# A helical minibinder for a Pseudomonas DUF3077 protein

The target was a DUF3077 domain-containing protein from Pseudomonas, and the sequence used may represent just one domain of it. The starting design was a 76-residue minibinder with three helices and many acidic residues. It had no reliably defined position on the target.

Target sequence: MTDSEHSPDTDPHAPRRPSSIFLIDPDIDNHTLLEHACVSLASANVMAMDFARYLKGSQSDTLVGIQQLIMLGELAVNRALDKLDPP

Starting design: DEEIKEQIIEDIEELEEIKEKTPHNPPIRRVIEIVIKALKLLLKLMKDDDDDDEEYEDELEEIARDFKEFEEAIDS

The two are predicted to dock like this:
Amino acid sequence: MTDSEHSPDTDPHAPRRPSSIFLIDPDIDNHTLLEHACVSLASANVMAMDFARYLKGSQSDTLVGIQQLIMLGELAVNRALDKLDPP
Amino acid sequence: DEEIKEQIIEDIEELEEIKEKTPHNPPIRRVIEIVIKALKLLLKLMKDDDDDDEEYEDELEEIARDFKEFEEAIDS
Repeated sequence: MTDSEHSPDTDPHAPRRPSSIFLIDPDIDNHTLLEHACVSLASANVMAMDFARYLKGSQSDTLVGIQQLIMLGELAVNRALDKLDPP
Repeated sequence: DEEIKEQIIEDIEELEEIKEKTPHNPPIRRVIEIVIKALKLLLKLMKDDDDDDEEYEDELEEIARDFKEFEEAIDS
């Protein structure tokens, strides 16, 4: 009985990136595609934060504005998903 | 530095594919179009340091207005 726990089920630390998973699974519905779009947007926001460390002056302010637009995009995608599911 | 640009390019390509795979659902298509504009602006900033002029400000304002109009259309 103690041997049934041979290994964990999943690796929660596996990197989440846009990958060919979308291309391999032709049965992905629109809801799943948009959830992956949200992940892609979050990844872009993190990468923009990393890039911000190399910017100076007005370029940094511009990047912050773009990051705010990306965050608004995540919110907007989630609101669009709410509209898709009911109908 | 180059890895970050390549990741953003891949995200844009993925979003364009998602837009084309989405059926005729105007809210979903619209929001993805606006997000792609924001990511392309980010990529433009990362490629060229000479263009920190009013074109960025005009595009930022246009995209922000697009999001505001989108949110108002969904909330109504």

All structures and binding outcomes described here were computed, and none was tested in an assay. At each step, a script mutated the best design so far, called the reference, and the variant was compared with it.

## Helices 2 and 3 and their adjoining loops

Step 1 combined V35L in binder helix 2, D49P in the following loop, and A64G and F70W in helix 3. Taken as a whole, the variant was predicted to bind less tightly than the reference. Neither design had a dependable pose, so contacts could not explain the decline. Glycine tends to destabilize helices, making A64G one possible contributor.

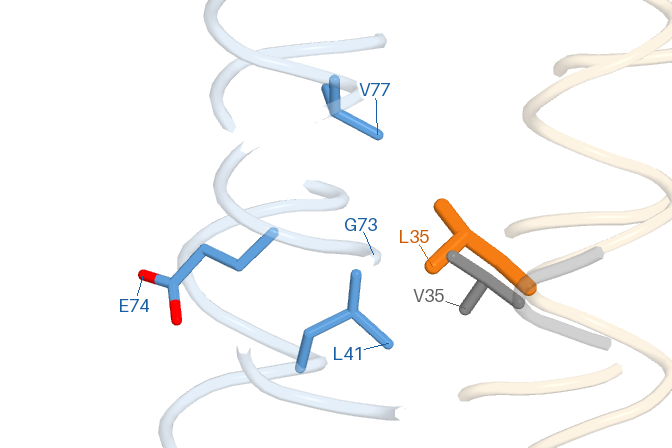
V35L beside target Leu41, Gly73, Glu74 and Val77, with the old side chain gray, the new one orange and target residues blue. These views use one predicted model apiece and draw its polar contacts as dashes; some don't hold up in repeat predictions, and the text doesn't count them.

Step 2 introduced D75R just beyond helix 3. Computationally, this binder compared unfavorably with the reference. The mutation reversed a charge near the binder's C-terminus, but the placement remained uncertain and no particular interaction could be blamed.

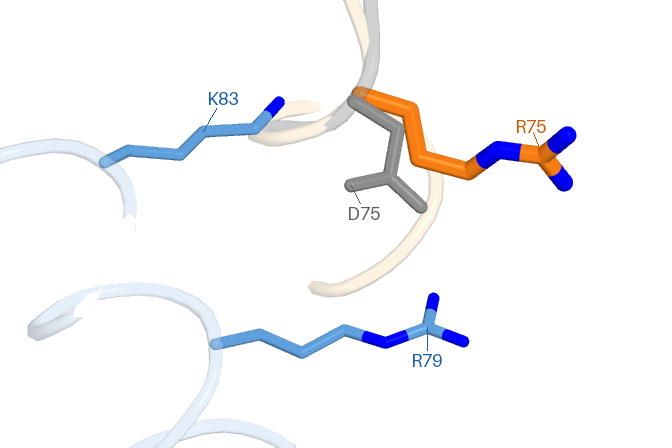
D75R near target Arg79 and Lys83, with the old binder laid onto the new pose.

With D53Q at the start of helix 3, tested in step 3, the complex was predicted to be less stable. Aspartate often stabilizes the first turn of a helix, and glutamine may have done so less well. There were no trustworthy contacts to check this against.

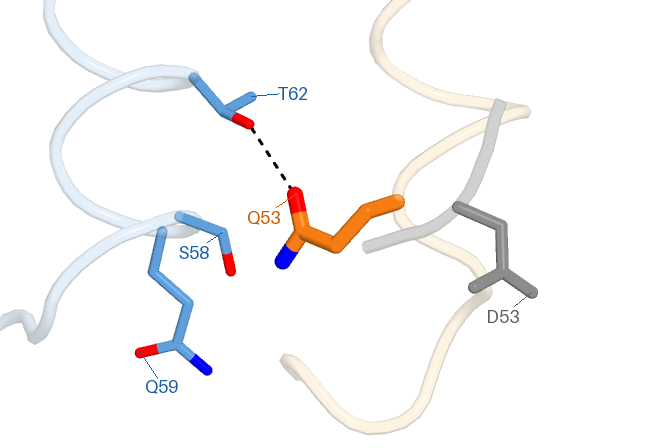
D53Q with target Ser58, Gln59 and Thr62.

In step 4, introducing E17Q in helix 1, L45A in helix 2 and D49N in the loop lowered the predicted affinity. The variant shed two negative charges and most of a hydrophobic side chain, and still found no settled position. The cause was unresolved, and the starting design remained the reference.

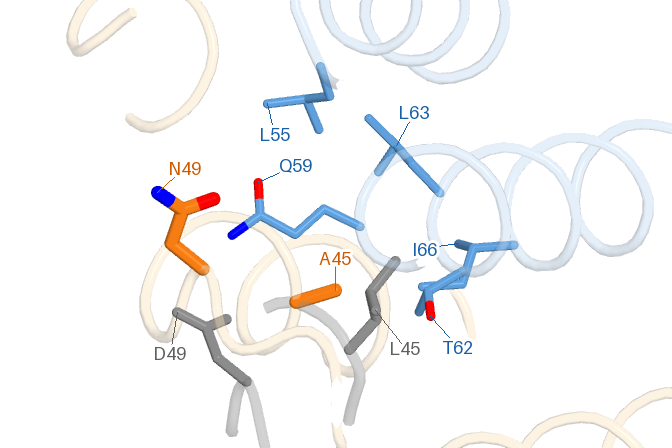
L45A and D49N with target Leu55, Gln59, Thr62, Leu63 and Ile66.

## Helix 1 and the flanks of the interface

Step 5 placed I4L and K19R in helix 1 and F70W and E71F in helix 3. The complex was predicted to form far more readily, and all four mutations were carried forward. The binder now had a defined pose. Its Leu4 rested on target Met47, Asp50 and Phe51, while Arg19 made no persistent contact with the target. Binder Trp70 covered target Ala76, Arg79 and Ala80, and binder Phe71 lay against Leu72, Leu75, Ala76 and Arg79.

Small alanines leave room for aromatic rings, which can also lie along the aliphatic stem of an arginine. Replacing glutamate with phenylalanine plausibly suited this patch, although no mutation was isolated. F70W had also been present in step 1, so it did not guarantee a pose.

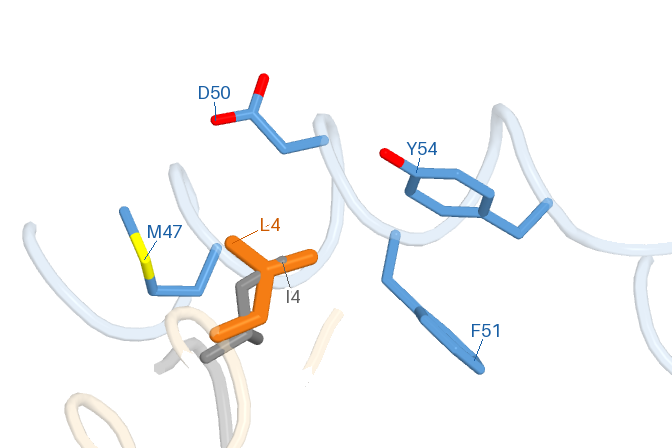
I4L with target Met47, Asp50, Phe51 and Tyr54.

Once L41T in helix 2 and Y56D and F71L in helix 3 were applied in step 6, binding was expected to decrease sharply. The defined pose disappeared. In the reference, binder Leu41 had contacted target Ile66, Tyr56 had leaned on target Thr62, and Phe71 had covered the patch around target Leu72 and Leu75. Each replacement was smaller and two were more polar, suggesting a combined loss of nonpolar packing.

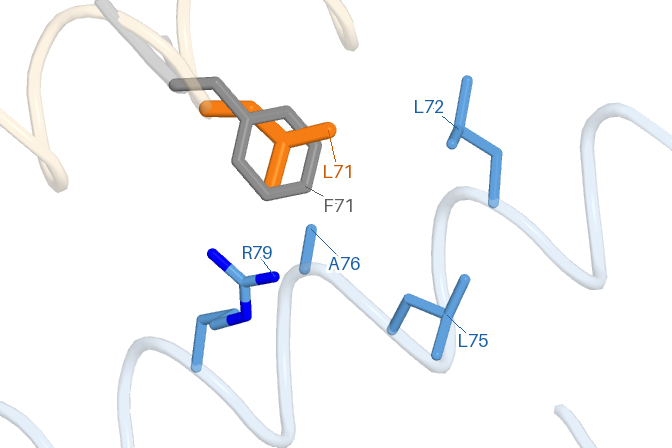
F71L with target Leu72, Leu75, Ala76 and Arg79.

Step 7 tested D11R in helix 1. Taken alone, it was predicted to tighten binding, and the variant became the reference. Binder Asp11 had touched target Ser40 and formed hydrogen bonds to Ser43 and the backbone of Ala44. Arg11 gave up those bonds, stayed against Ser40 and reached Met47.

Elsewhere, binder Leu39 gained contact with target Leu41, Met46 left target Met47, and Asp48 lost a hydrogen bond to target Gln59. This mixed exchange did not clearly explain the gain. Because both proteins were acidic overall, the added positive charge may have eased repulsion.

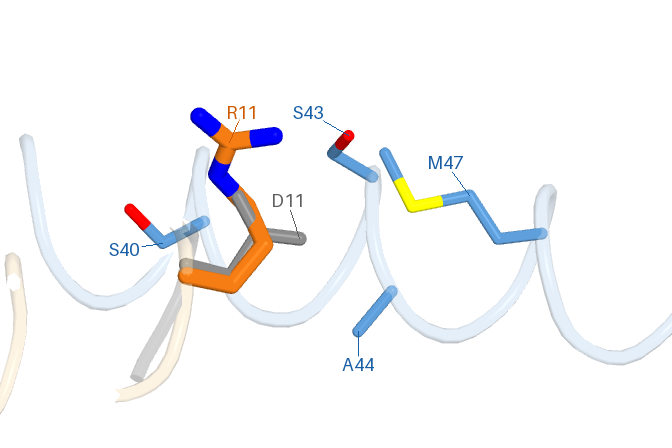
D11R with target Ser40, Ser43, Ala44 and Met47.

## The central face of helix 2

Step 8 combined V35A and L39E in helix 2, D50H in the loop and Y56D in helix 3. In the computation, this binder compared very unfavorably with the reference and had no reliable pose. Binder Val35 had sat against target Leu41 and Gly73, and Leu39 against target Leu41, Ala44 and Ile70. Asp50 had only grazed target Gln59. A carboxylate in that nonpolar center was probably costly, but shortening Val35 or removing Tyr56 from target Thr62 could also have contributed.

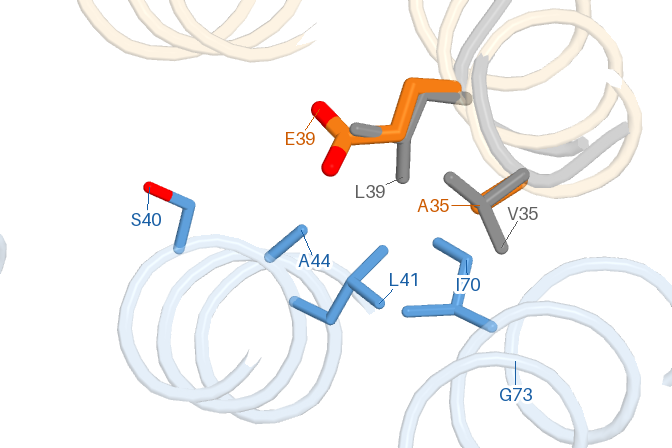
L39E and V35A with target Ser40, Leu41, Ala44, Ile70 and Gly73.

Step 9 made V35L on its own, and the modelled complex was much less stable. The valine's fit against target Leu41 and Gly73 gave way to an uncertain placement of the whole binder. Glycine lets a neighboring helix approach closely, and the longer leucine may have obstructed that approach. Extra hydrophobic bulk did not help here.

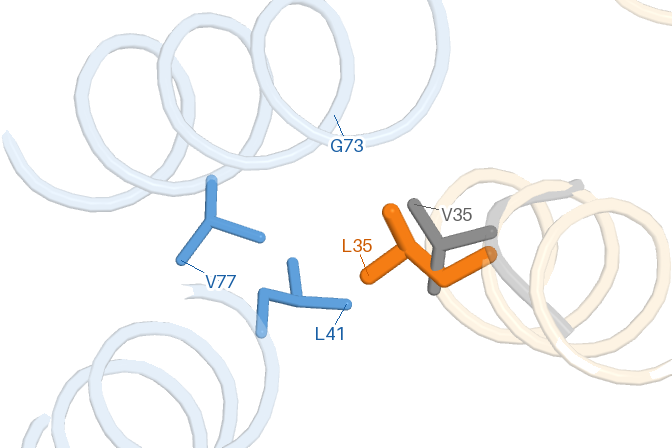
V35L with target Leu41, Gly73 and Val77.

Introducing V31I and A38E in helix 2 and D50N in the loop, in step 10, greatly lowered the predicted affinity. No dependable pose remained. Binder Val31 had contacted target Ala76, and Ala38 had lightly touched target Ile66, Leu69 and Ile70. Glutamate would struggle to stay hydrated among those side chains, making A38E the likeliest cause, though it was not tested separately.

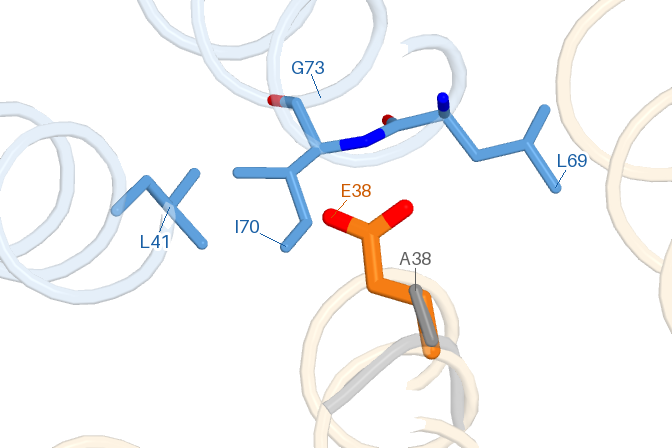
A38E with target Leu41, Leu69, Ile70 and Gly73.

When the binder underwent I28Q in helix 2 and I63S and F71T in helix 3 at step 11, the complex was predicted to form far less readily. Binder Ile28 had nestled against target Asn30, Leu34 and Leu84, Ile63 against target Leu69, and Phe71 against the Leu72 patch. All three became polar and the pose was lost, consistent with an interface that relied on hydrophobic burial.

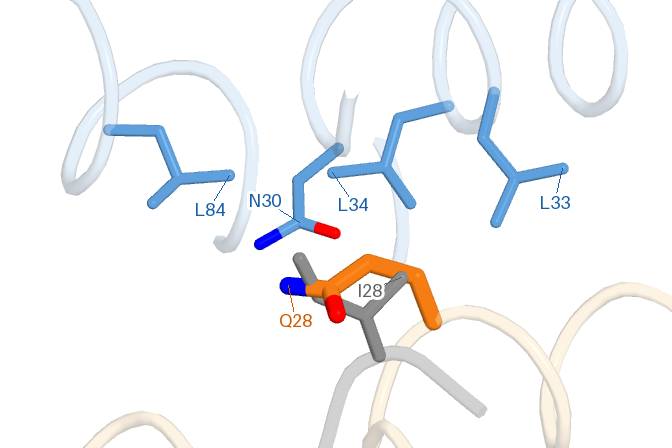
I28Q with target Asn30, Leu33, Leu34 and Leu84.

## Helix 3 and the surface around target Ala76

With E57Q in helix 3, at step 12, binding was expected to stay about level, and the reference was retained. Neither glutamate nor glutamine made lasting contact with the target, which probably explained why removing this charge mattered little.

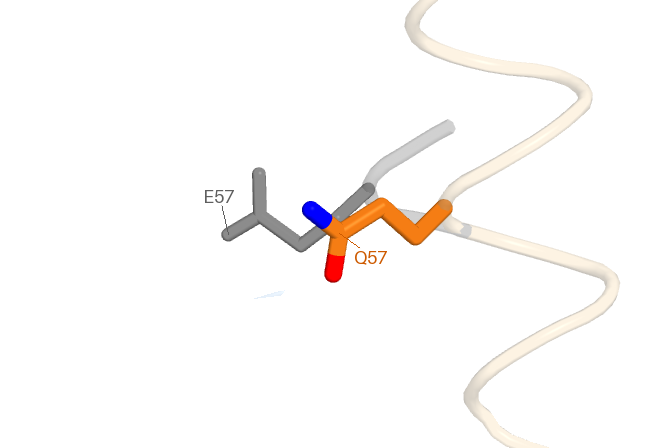
E57Q, with no target residue close enough to be drawn.

Step 13 brought together E14R, V31I and D53V, one in each helix. Taken together, they were predicted to weaken binding greatly, and the pose became uncertain. Binder Glu14 had contacted target Phe22 and formed a hydrogen bond to Ser40, while Asp53 had only brushed target Ser58. Charge reversal at position 14 or valine at the start of helix 3 might have been responsible. V31I, beside target Ala76, had now appeared in two poor variants but never alone.

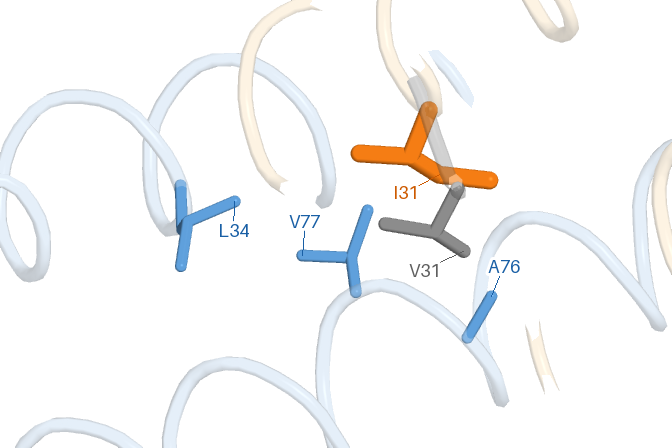
V31I with target Leu34, Ala76 and Val77.

Step 14 tested V31L in helix 2. Computationally, this binder bound comparably to the reference, and it was not adopted. Leu31 kept the contact with target Ala76 and added Val77. However, binder Val35 lost contact with target Gly73, and Trp70 with target Arg79. The site apparently accepted a larger side chain, with the new packing offset nearby.

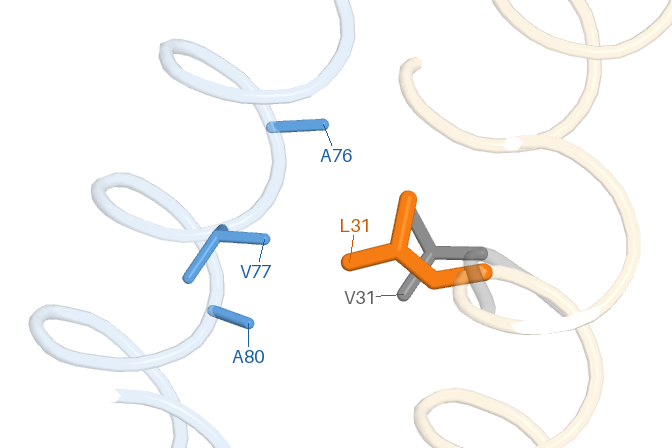
V31L with target Ala76, Val77 and Ala80.

In step 15, the binder acquired E17L in helix 1 and F67E and W70Y in helix 3. The predicted complex was far less stable and lacked a defined pose. Binder Glu17 had been only marginally in contact with target Phe22, whereas Phe67 had spanned target Leu69, Leu72, Gly73 and Ala76. Placing a charge on that nonpolar surface was probably the main cost. The smaller ring at position 70 may also have covered target Ala76, Arg79 and Ala80 less well.

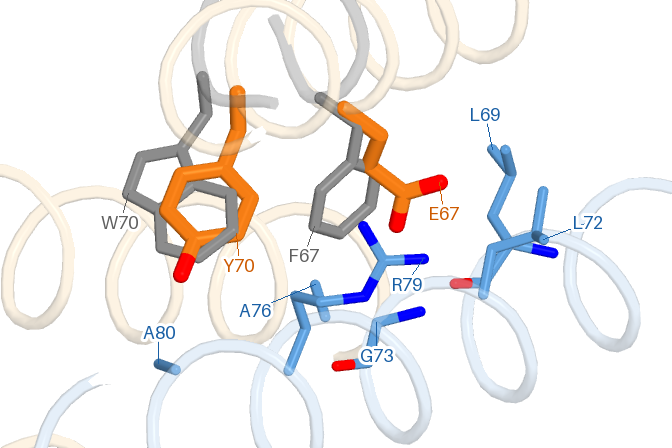
F67E and W70Y with target Leu69, Leu72, Gly73, Ala76, Arg79 and Ala80.

## The surface around target Leu33 and His36

Introducing D1N at the N-terminus, E14K and I18F in helix 1 and I28F in helix 2, in step 16, lowered the predicted affinity. A defined pose survived. Binder Phe28 kept the isoleucine's contacts and added target Ala80 and Lys83, but Phe18 held only target Leu33 and His36, losing Ala37. Lys14 merely grazed target His36, giving up the glutamate's contacts with Phe22 and Ser40. Asn1 lost the aspartate's faint contacts with target Phe51 and Tyr54.

Binder Arg11 gained a hydrogen bond to target Ser43, and Ile32 met target Leu33 and Leu34. Meanwhile, Arg11, Val35 and Leu39 parted from target Met47, Gly73 and Leu41, respectively. The larger rings may have shifted the fit, or the change at position 14 may have outweighed the gains.

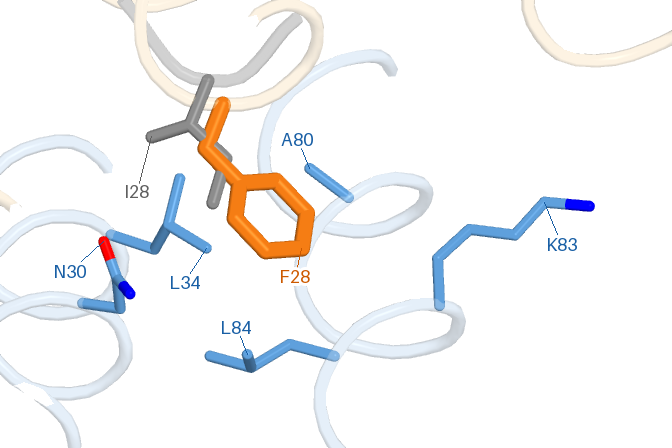
I28F with target Asn30, Leu34, Ala80, Lys83 and Leu84.

Step 17 combined I18L in helix 1, A38T in helix 2 and E59M in helix 3. The complex was predicted to form more readily, and all three mutations were kept. Binder Leu18 retained target Leu33 and His36 and exchanged Ala37 for Ile28. Thr38 sat against target Leu69 and Ile70, which alanine had only skimmed, suggesting room for a small uncharged side chain. Position 59 stayed clear of the target.

Binder Leu15, Thr22 and Ile32 gained contacts with target His36, Asn30 and Leu33, respectively. Binder Arg11 left target Met47, Val35 left target Gly73, and Glu14 lost its hydrogen bond to target Ser40. Closer packing was a plausible source of the gain, but no single mutation could be credited.

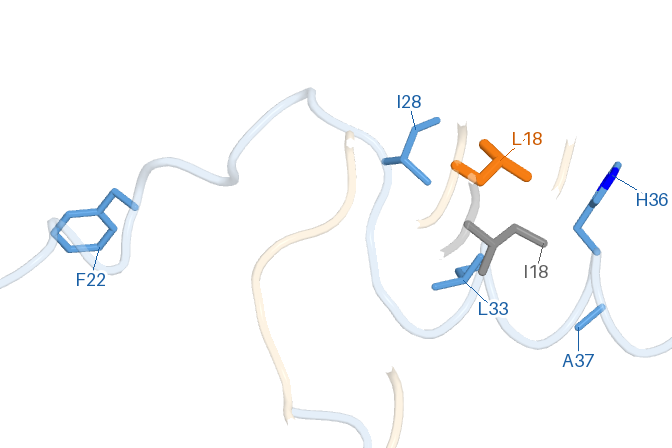
I18L with target Phe22, Ile28, Leu33, His36 and Ala37.

## The assembled interface

The step 17 variant was the best overall, with a confidently modelled interface and far better predicted binding than the starting design. It carried I4L, D11R, I18L, K19R, A38T, E59M, F70W and E71F.

Final design: DEELKEQIIERIEELEELREKTPHNPPIRRVIEIVIKTLKLLLKLMKDDDDDDEEYEDMLEEIARDFKEWFEAIDS

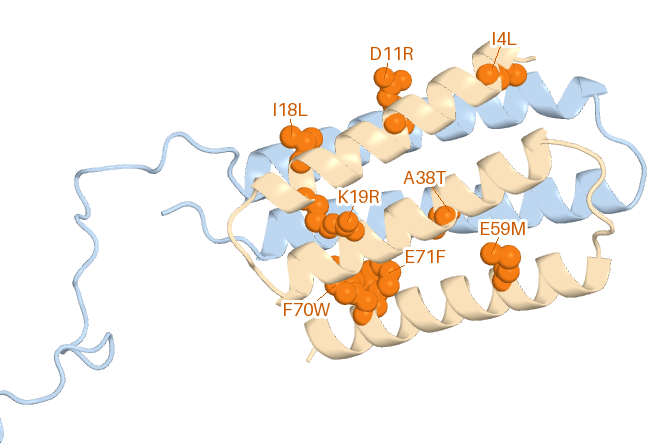
The final complex, with the target pale blue, the binder pale orange and side chains that differ from the start shown as orange spheres.

The predictions favored a broad hydrophobic face built from all three binder helices. In helix 1, aliphatic residues at 4 and 8 covered target Met47, while leucines at 15 and 18 lay around target His36. Arginine was preferred to aspartate at 11. In helix 2, Ile28 met target Leu34 and Leu84, compact Val35 and Thr38 fitted against target Leu41, Leu69 and Ile70, and leucines at 41, 42 and 45 surrounded target Ile66. In helix 3, Tyr56 covered target Thr62, Leu60 and Ile63 met target Leu69, and aromatic rings at 67, 70 and 71 lay over the stretch from target Leu72 to Ala80.

Polar contacts lined the edges, where binder Glu14 and Asp53 formed hydrogen bonds to target His36 and Ser58, and binder Asp75 formed a salt bridge with target Arg79. The predictions favored keeping these residues, and tolerated glutamine at 57 and leucine at 31. They most clearly disfavored leucine at 35. With less certainty, because the mutations came in groups, they also disfavored acidic residues at 38, 39, 56 and 67, polar residues at 28, 41 and 63, and smaller side chains in place of Trp70 or Phe71.